Recognition of a Legionella anti-anti-sigma factor by a nanobody

The target, an anti-anti-sigma factor from Legionella, has the sequence: MNSSSFIPAEHLLFTTVEAERKRLLDYCCSSTGKLLTIDLNKVSQCDSAGLAFLIEFKRLARIYNKQGKIKGITNAIFALAEFCGVDQILVEEHQE

The starting binder, a nanobody (VHH), has the sequence: EVQLVESGGGLVQAGGSLRLSCVASGIGADLNAAAWYRQPPGNERDWVATILRDNTNYADSVKGRFTVSRDNAKNTLYLQMNSLEPEDTATYYCWDIRRDIWGQGTLVTVSS

Here is the predicted structure of the unmutated complex.
Amino acid sequence: MNSSSFIPAEHLLFTTVEAERKRLLDYCCSSTGKLLTIDLNKVSQCDSAGLAFLIEFKRLARIYNKQGKIKGITNAIFALAEFCGVDQILVEEHQE
Amino acid sequence: EVQLVESGGGLVQAGGSLRLSCVASGIGADLNAAAWYRQPPGNERDWVATILRDNTNYADSVKGRFTVSRDNAKNTLYLQMNSLEPEDTATYYCWDIRRDIWGQGTLVTVSS
Repeated sequence: MNSSSFIPAEHLLFTTVEAERKRLLDYCCSSTGKLLTIDLNKVSQCDSAGLAFLIEFKRLARIYNKQGKIKGITNAIFALAEFCGVDQILVEEHQE
Repeated sequence: EVQLVESGGGLVQAGGSLRLSCVASGIGADLNAAAWYRQPPGNERDWVATILRDNTNYADSVKGRFTVSRDNAKNTLYLQMNSLEPEDTATYYCWDIRRDIWGQGTLVTVSS
């Protein structure tokens, strides 16, 4: 099991996110570090269900008392998040 | 300060319906980005539905049976639950995603 980053499937859409959510829960539960990371480098499509999935990741990180970092947020994903009013949540890091 | 209060839970027979309400109060309160979660007895809190601006998304287990809506004039989020099953038994929570504020929950019990 790779404990450094969670790498989602290519599409984070209403048709795919339920399976991805189960994988995400396993990742968050099994990680031993204080940093959980989602790497979006391979994600080519994301809709509002995909945003809900990323928001759930942030919630899970908090539940496990860990920092949740999202890498590889494309301009398209950020624009969708901004339209929905959740952009700051996705890019927020607690560093200080 | 913003506060969320859920209501509308209760005991219902399988196949029945309930409508839950989540009222947001306080200066600056809104539910533009909000969600419903539920916690079955003895289990972790699980996602039910999310509303982001005008887009709604549902867990597969509730699609077609549950509907989220928002009344901006009343700062209230609703969860219409139809065709209830015993597996829907849980405490239901409203979450203000942007403010990271939860309500105290409302219990739904579905009897067979």

The site is a largely helical surface of the target. Its nonpolar middle includes Ala49, Leu51, Ala52, Ile55, Phe83 and Cys84, with Ser48 and the charged Glu18, Glu56, Arg59 and Arg62 around it. The binder covers the middle with Thr50 and Leu52 of its second complementarity-determining region (CDR2) and with Trp95 and Ile97 of CDR3. Its framework Tyr37 hydrogen-bonds to target Glu56, and its Asp100 forms a salt bridge with target Arg62. Residues are numbered sequentially along each chain, without an antibody numbering scheme.

All structures and binding outcomes described here come from computation, and none is measured. Each variant carries one substitution and is compared with the working design, the best sequence up to that point.

1. With alanine 33 to threonine in place in CDR1, predicted binding is weaker than for the starting design. The alanine only grazes target Cys84 and Val86. The threonine rests against Val86, while binder Arg98 loses its hydrogen bond to the backbone of target Gly85. A hydroxyl group may be poorly accommodated beside this nonpolar patch, although the contacts do not settle the cause. Alanine stays.

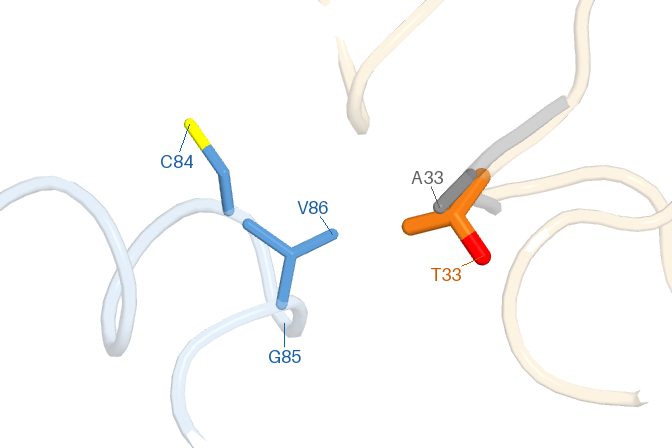
Alanine 33 to threonine beside target Cys84, Gly85 and Val86, with the old side chain in gray, the new one in orange and target residues in blue. The close-ups each come from a single predicted structure, whose polar contacts are dashed; the discussion ignores those that don't recur across predictions.

2. On this prediction, threonine 50 to phenylalanine in CDR2 would make binding stronger. The threonine contacts only target Ala52, whereas the aromatic ring covers Ala52 and reaches Ile55. Burying more of this nonpolar helix surface is the likely benefit. The gain comes even though binder Asp46 moves near the like charge of target Glu56 and binder Arg98 again loses its bond to target Gly85, so that bond appears dispensable. Phe50 enters the working design.

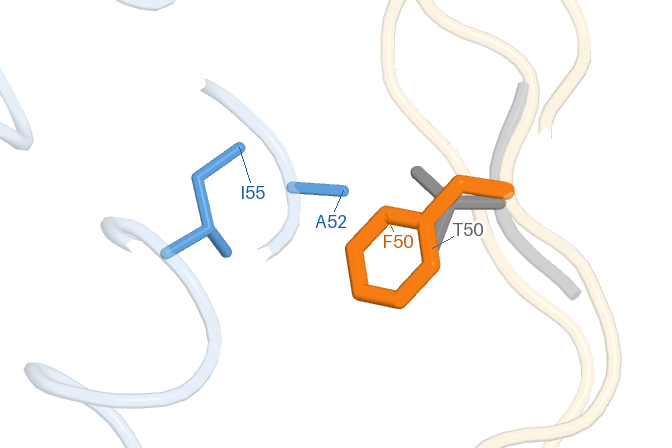
Threonine 50 to phenylalanine, shown with target Ala52 and Ile55.

3. Phenylalanine 50 to valine, at the same CDR2 position, disfavors binding in the model. Valine keeps the contact with target Ala52 but falls short of Ile55, much as threonine does. Nonpolar character alone therefore seems insufficient, and the side chain must also be long enough to span the gap. Phe50 is retained.

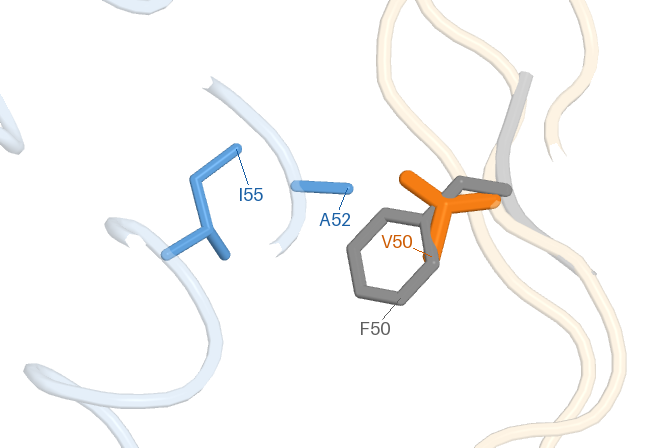
Phenylalanine 50 to valine, shown with target Ala52 and Ile55.

4. With asparagine 57 to lysine in CDR2, computed binding is far weaker than for the working design. In that design the asparagine hydrogen-bonds to the backbone of target Ser48 and Ala49 and to the Ser48 side chain. Lysine lies against both residues but makes none of these bonds. An amide can both donate and accept hydrogen bonds, while an ammonium group only donates, so the lysine probably gives up a polar fit and brings nothing to replace it. Asn57 remains.

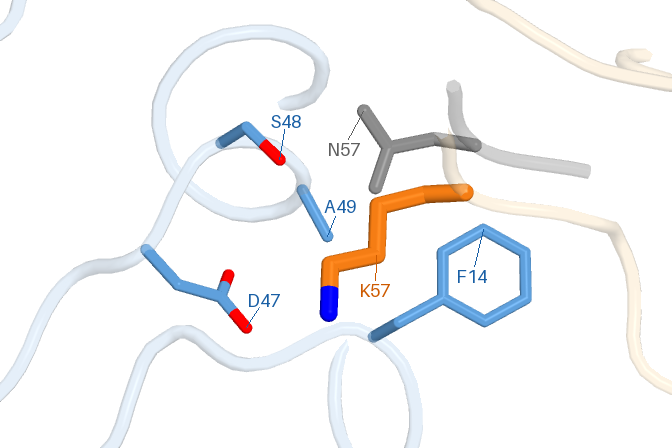
Asparagine 57 to lysine near target Phe14, Asp47, Ser48 and Ala49.

5. Leucine 52 to histidine in CDR2 is predicted to make binding much weaker. The leucine sits against target Ile55 and Cys84, in the nonpolar middle of the site. The model cannot place the histidine variant reliably on the target, so its contacts are unknown. A plausible reading is that a flat, polar ring suits this spot poorly, since its nitrogens need partners when buried. Leu52 is kept.

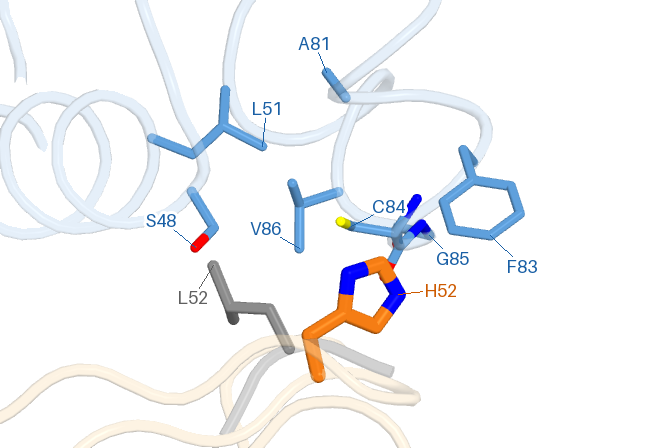
Leucine 52 to histidine, overlaid on the working design's pose, near target Leu51, Phe83, Cys84 and Val86.

6. Leucine 52 to arginine, in the same place, strongly disfavors predicted binding. Again no dependable arrangement of the complex emerges. Arginine would bring a charge to the place where leucine meets target Ile55 and Cys84, and stripping water from a charge is costly without an opposite charge nearby. Together with the histidine result, this suggests that the position needs a nonpolar side chain. The leucine stays.

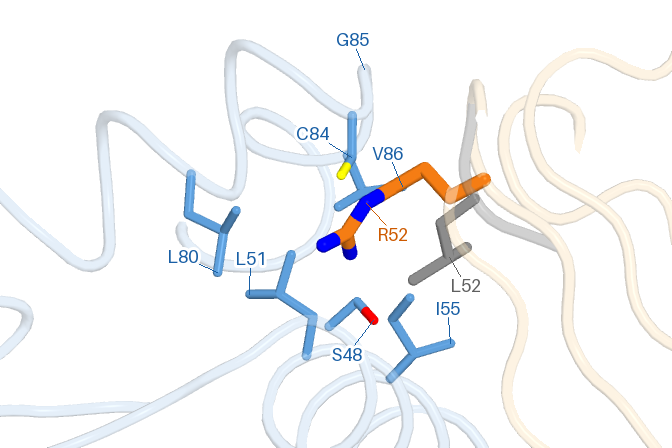
Leucine 52 to arginine, overlaid on the working design's pose, near target Leu51, Ile55, Leu80 and Cys84.

7. With alanine 33 to proline in CDR1, modelled binding is about the same as for the working design. Proline reaches target Val86 and Ile89, going beyond the glancing contacts of alanine. Elsewhere, binder Trp47 gains contact with target Phe53 and Glu56, and binder Asp46 moves away from Glu56. Binder Leu52 loses target Cys84, while binder Arg53 shifts its packing from target Phe83 to Cys84. These gains and losses may cancel. Proline's tolerance also suggests that added bulk alone is not the difficulty with threonine. Ala33 is retained.

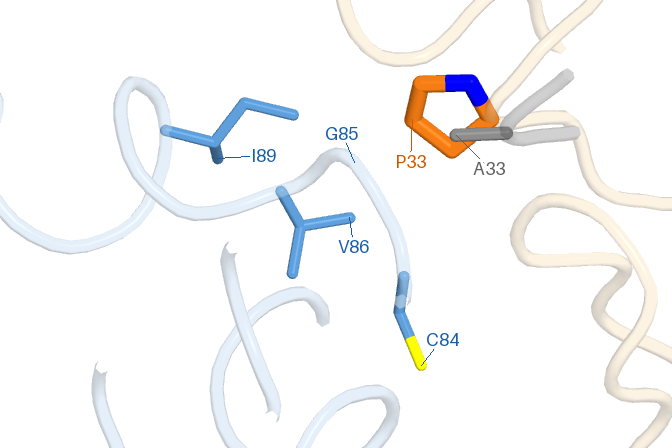
Alanine 33 to proline beside target Cys84, Gly85, Val86 and Ile89.

8. On this prediction, asparagine 32 to threonine in CDR1 would leave binding essentially unchanged. In the working design the asparagine hydrogen-bonds to the backbone of target Cys84, which the shorter threonine only brushes. Meanwhile binder Arg98 regains its bond to the backbone of target Gly85, so one polar link may be standing in for another. Asn32 remains.

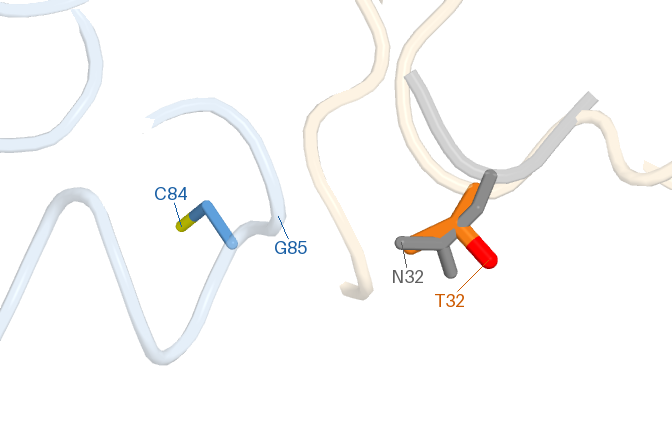
Asparagine 32 to threonine, shown with target Cys84 and Gly85.

9. Asparagine 32 to glutamine, at the same position, has a neutral influence on computed binding. Glutamine carries the same amide on a longer arm, yet it loses the bond to target Cys84 and holds no lasting contact with the target. The bond from binder Arg98 to target Gly85 returns here too. Position 32 thus appears to contribute little that cannot be replaced, and the working design is unchanged.

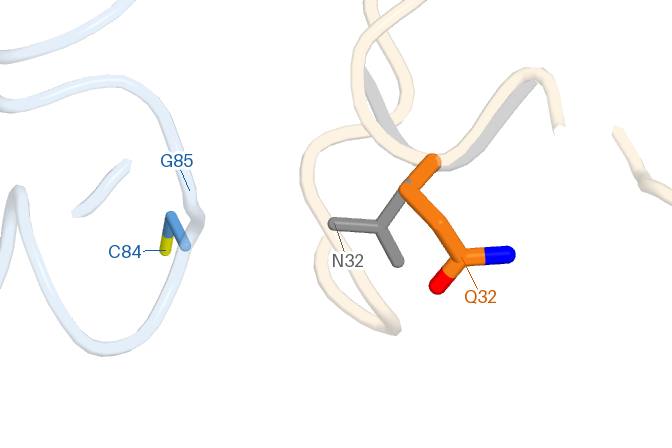
Asparagine 32 to glutamine, shown with target Cys84 and Gly85.

10. With asparagine 57 to aspartate in CDR2, predicted binding is weaker than for the working design. Aspartate has nearly the same shape, and it keeps the hydrogen bonds to the target's Ser48 side chain and Ala49 backbone. The bond to the Ser48 backbone is lost, perhaps because a carboxylate cannot donate. Partly burying a charge may add to the cost, which would fit the larger loss with lysine. Asn57 is kept.

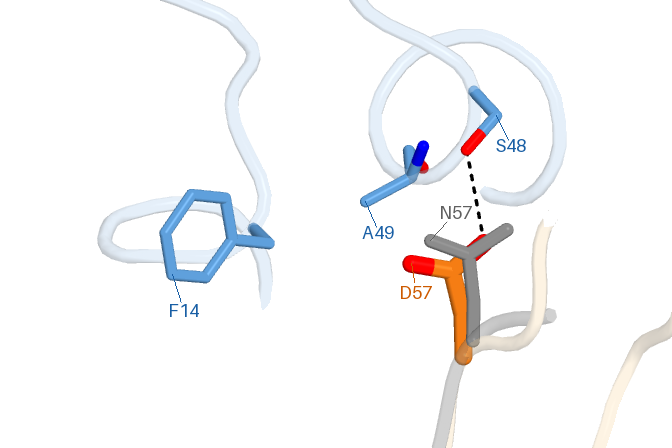
Asparagine 57 to aspartate near target Phe14, Ser48 and Ala49.

11. Alanine 59 to aspartate, at the end of CDR2, is expected to make no real difference to binding. The alanine makes only slight contact with target Glu18. Aspartate forms a salt bridge with target Arg21 but also lies close to the negative charge of Glu18, and binder Trp47 gains contact with target Phe53 and Glu56. Attraction and repulsion probably offset each other, as can happen wherever opposite charges are neighbors on a target. Ala59 stays in the binder.

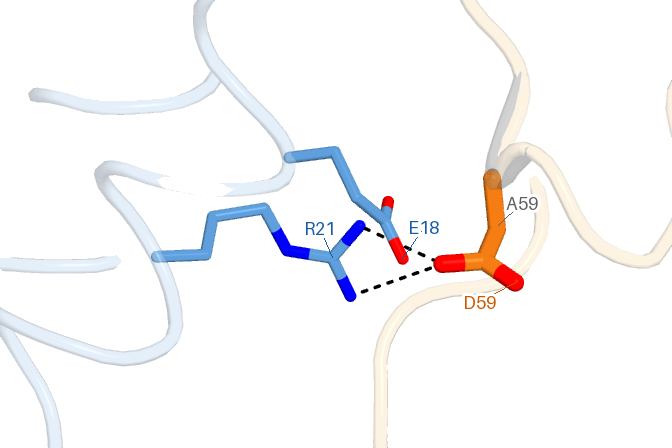
Alanine 59 to aspartate, shown with target Glu18 and Arg21.

12. Phenylalanine 50 to arginine in CDR2 strongly disfavors binding in the model. The ring's contacts with target Ala52 and Ile55 have no known counterpart, because the variant's placement is too uncertain to interpret. Arginine has the length that valine lacks, but it would put a charge against a nonpolar surface. The substitutions at this position together imply a need for both size and nonpolar character. Phe50 remains.

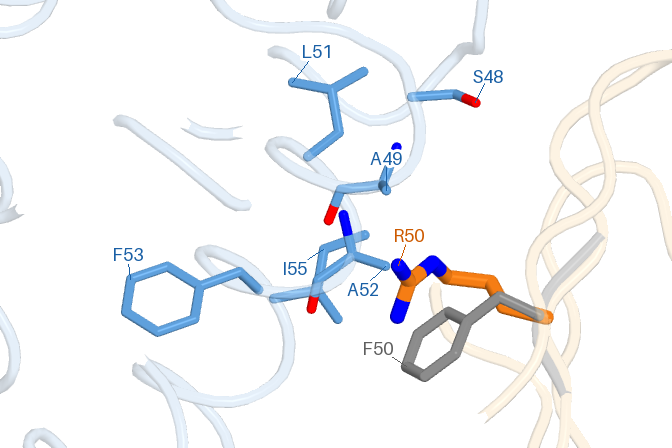
Phenylalanine 50 to arginine, overlaid on the working design's pose, near target Ala49, Leu51, Ala52 and Ile55.

13. With asparagine 55 to leucine in CDR2, predicted binding is stronger than for the working design. Both side chains lie against target Ser48, so the contacts do not explain the gain. The asparagine makes no hydrogen bond to the target, and a side chain with more hydrocarbon may simply be easier to shield from water here. Leu55 is carried forward.

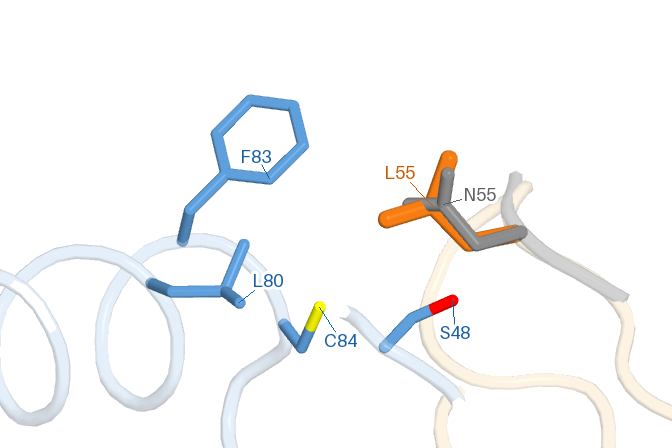
Leucine replacing asparagine 55 near target Ser48, Leu80, Phe83 and Cys84.

14. On this prediction, isoleucine 97 to lysine in CDR3 would make binding far weaker. The isoleucine rests against target Ile55, which binder Phe50, Leu52 and Trp95 also contact. With lysine, the model finds no trustworthy binding position. The likely cause is a charge introduced into this nonpolar cluster, as with arginine at binder positions 50 and 52. Ile97 is retained.

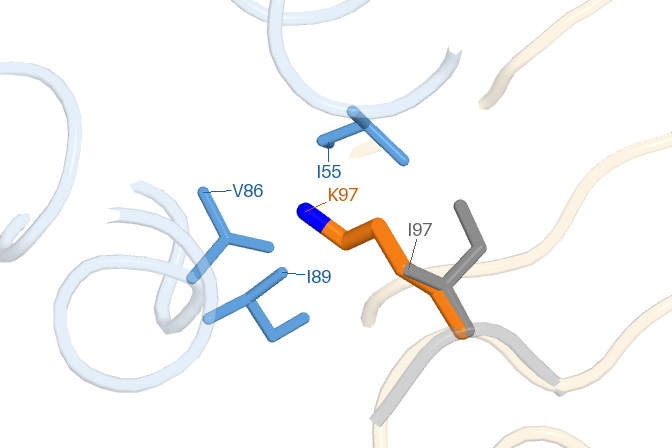
Isoleucine 97 to lysine, overlaid on the working design's pose, near target Ile55, Val86 and Ile89.

15. Leucine 55 to arginine in CDR2 has a neutral influence on predicted binding. Arginine keeps the contact with target Ser48 and extends to Phe83, while binder Leu52 loses contact with target Leu51. Its hydrocarbon stem may do the work of leucine while the charged tip stays in water, which would explain why a charge is tolerated here and not around target Ile55. The working design keeps Leu55.

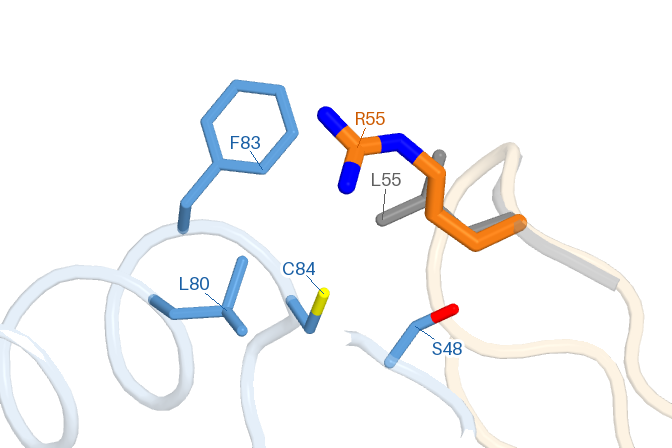
Leucine 55 to arginine near target Ser48, Leu80, Phe83 and Cys84.

16. With asparagine 57 to tyrosine in CDR2, computed binding is stronger than for the working design. The asparagine's hydrogen bonds to target Ser48 and Ala49 disappear. In their place, the ring lies against target Val17, Ala49 and Ala52, and the tyrosine hydrogen-bonds to Glu18. The backbone of binder Thr56 now bonds to target Ser48, binder Trp47 meets target Glu18, and binder Leu55 meets target Cys84. Unlike lysine or aspartate, tyrosine appears to more than repay the lost bonds, with broader packing and a new polar partner but no added charge. Tyr57 is adopted.

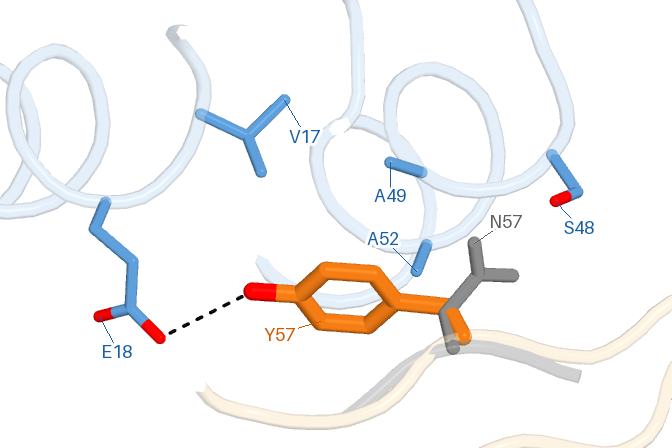
Asparagine 57 to tyrosine among target Val17, Glu18, Ser48, Ala49 and Ala52.

The best design overall combines threonine 50 to phenylalanine, asparagine 55 to leucine and asparagine 57 to tyrosine, all in CDR2. It is predicted to bind far more strongly than the starting design, and its interface is modelled with confidence.

Its sequence is: EVQLVESGGGLVQAGGSLRLSCVASGIGADLNAAAWYRQPPGNERDWVAFILRDLTYYADSVKGRFTVSRDNAKNTLYLQMNSLEPEDTATYYCWDIRRDIWGQGTLVTVSS

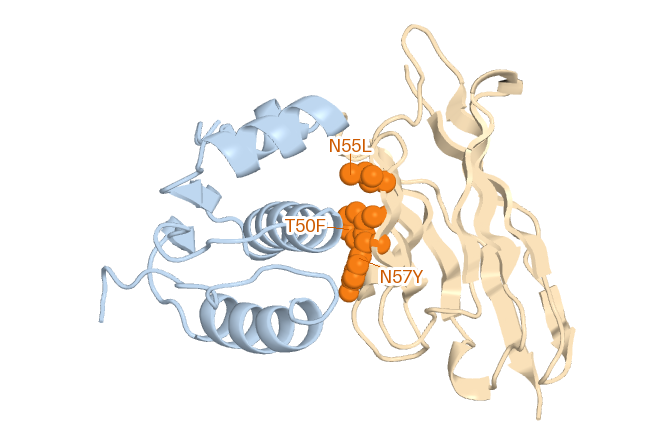
The final complex, with the target in pale blue, the binder in pale orange and the side chains that differ from the start as orange spheres.

For this target, the predictions favor close nonpolar cover of Ala52, Ile55 and their neighbors. On the binder, that means a large nonpolar ring at position 50 and aliphatic side chains such as Leu52 and Ile97. Position 57 does best with tyrosine, which covers target Val17, Ala49 and Ala52 while bonding to Glu18. Binder position 55 accepts leucine or arginine, both with more hydrocarbon than asparagine.

The final model also uses contacts that no substitution tests. Binder Trp47 spreads across target residues including Val17, Ala52 and Phe53, and binder Trp95 and Trp102 lie against target Arg59. Binder Tyr37 hydrogen-bonds to target Glu56 and Arg59, while binder Asp46 and Asp100 form salt bridges with target Arg21 and Arg62, respectively.

The predictions disfavor the charged side chains tried at binder positions 50, 52, 57 and 97, as well as histidine at 52, a small residue at 50 and threonine at 33. The substitutions tried at binder positions 32 and 59 change little. Overall, the modelled preference is for well-filled, uncharged contacts in the middle of the site, with charges left to its edges.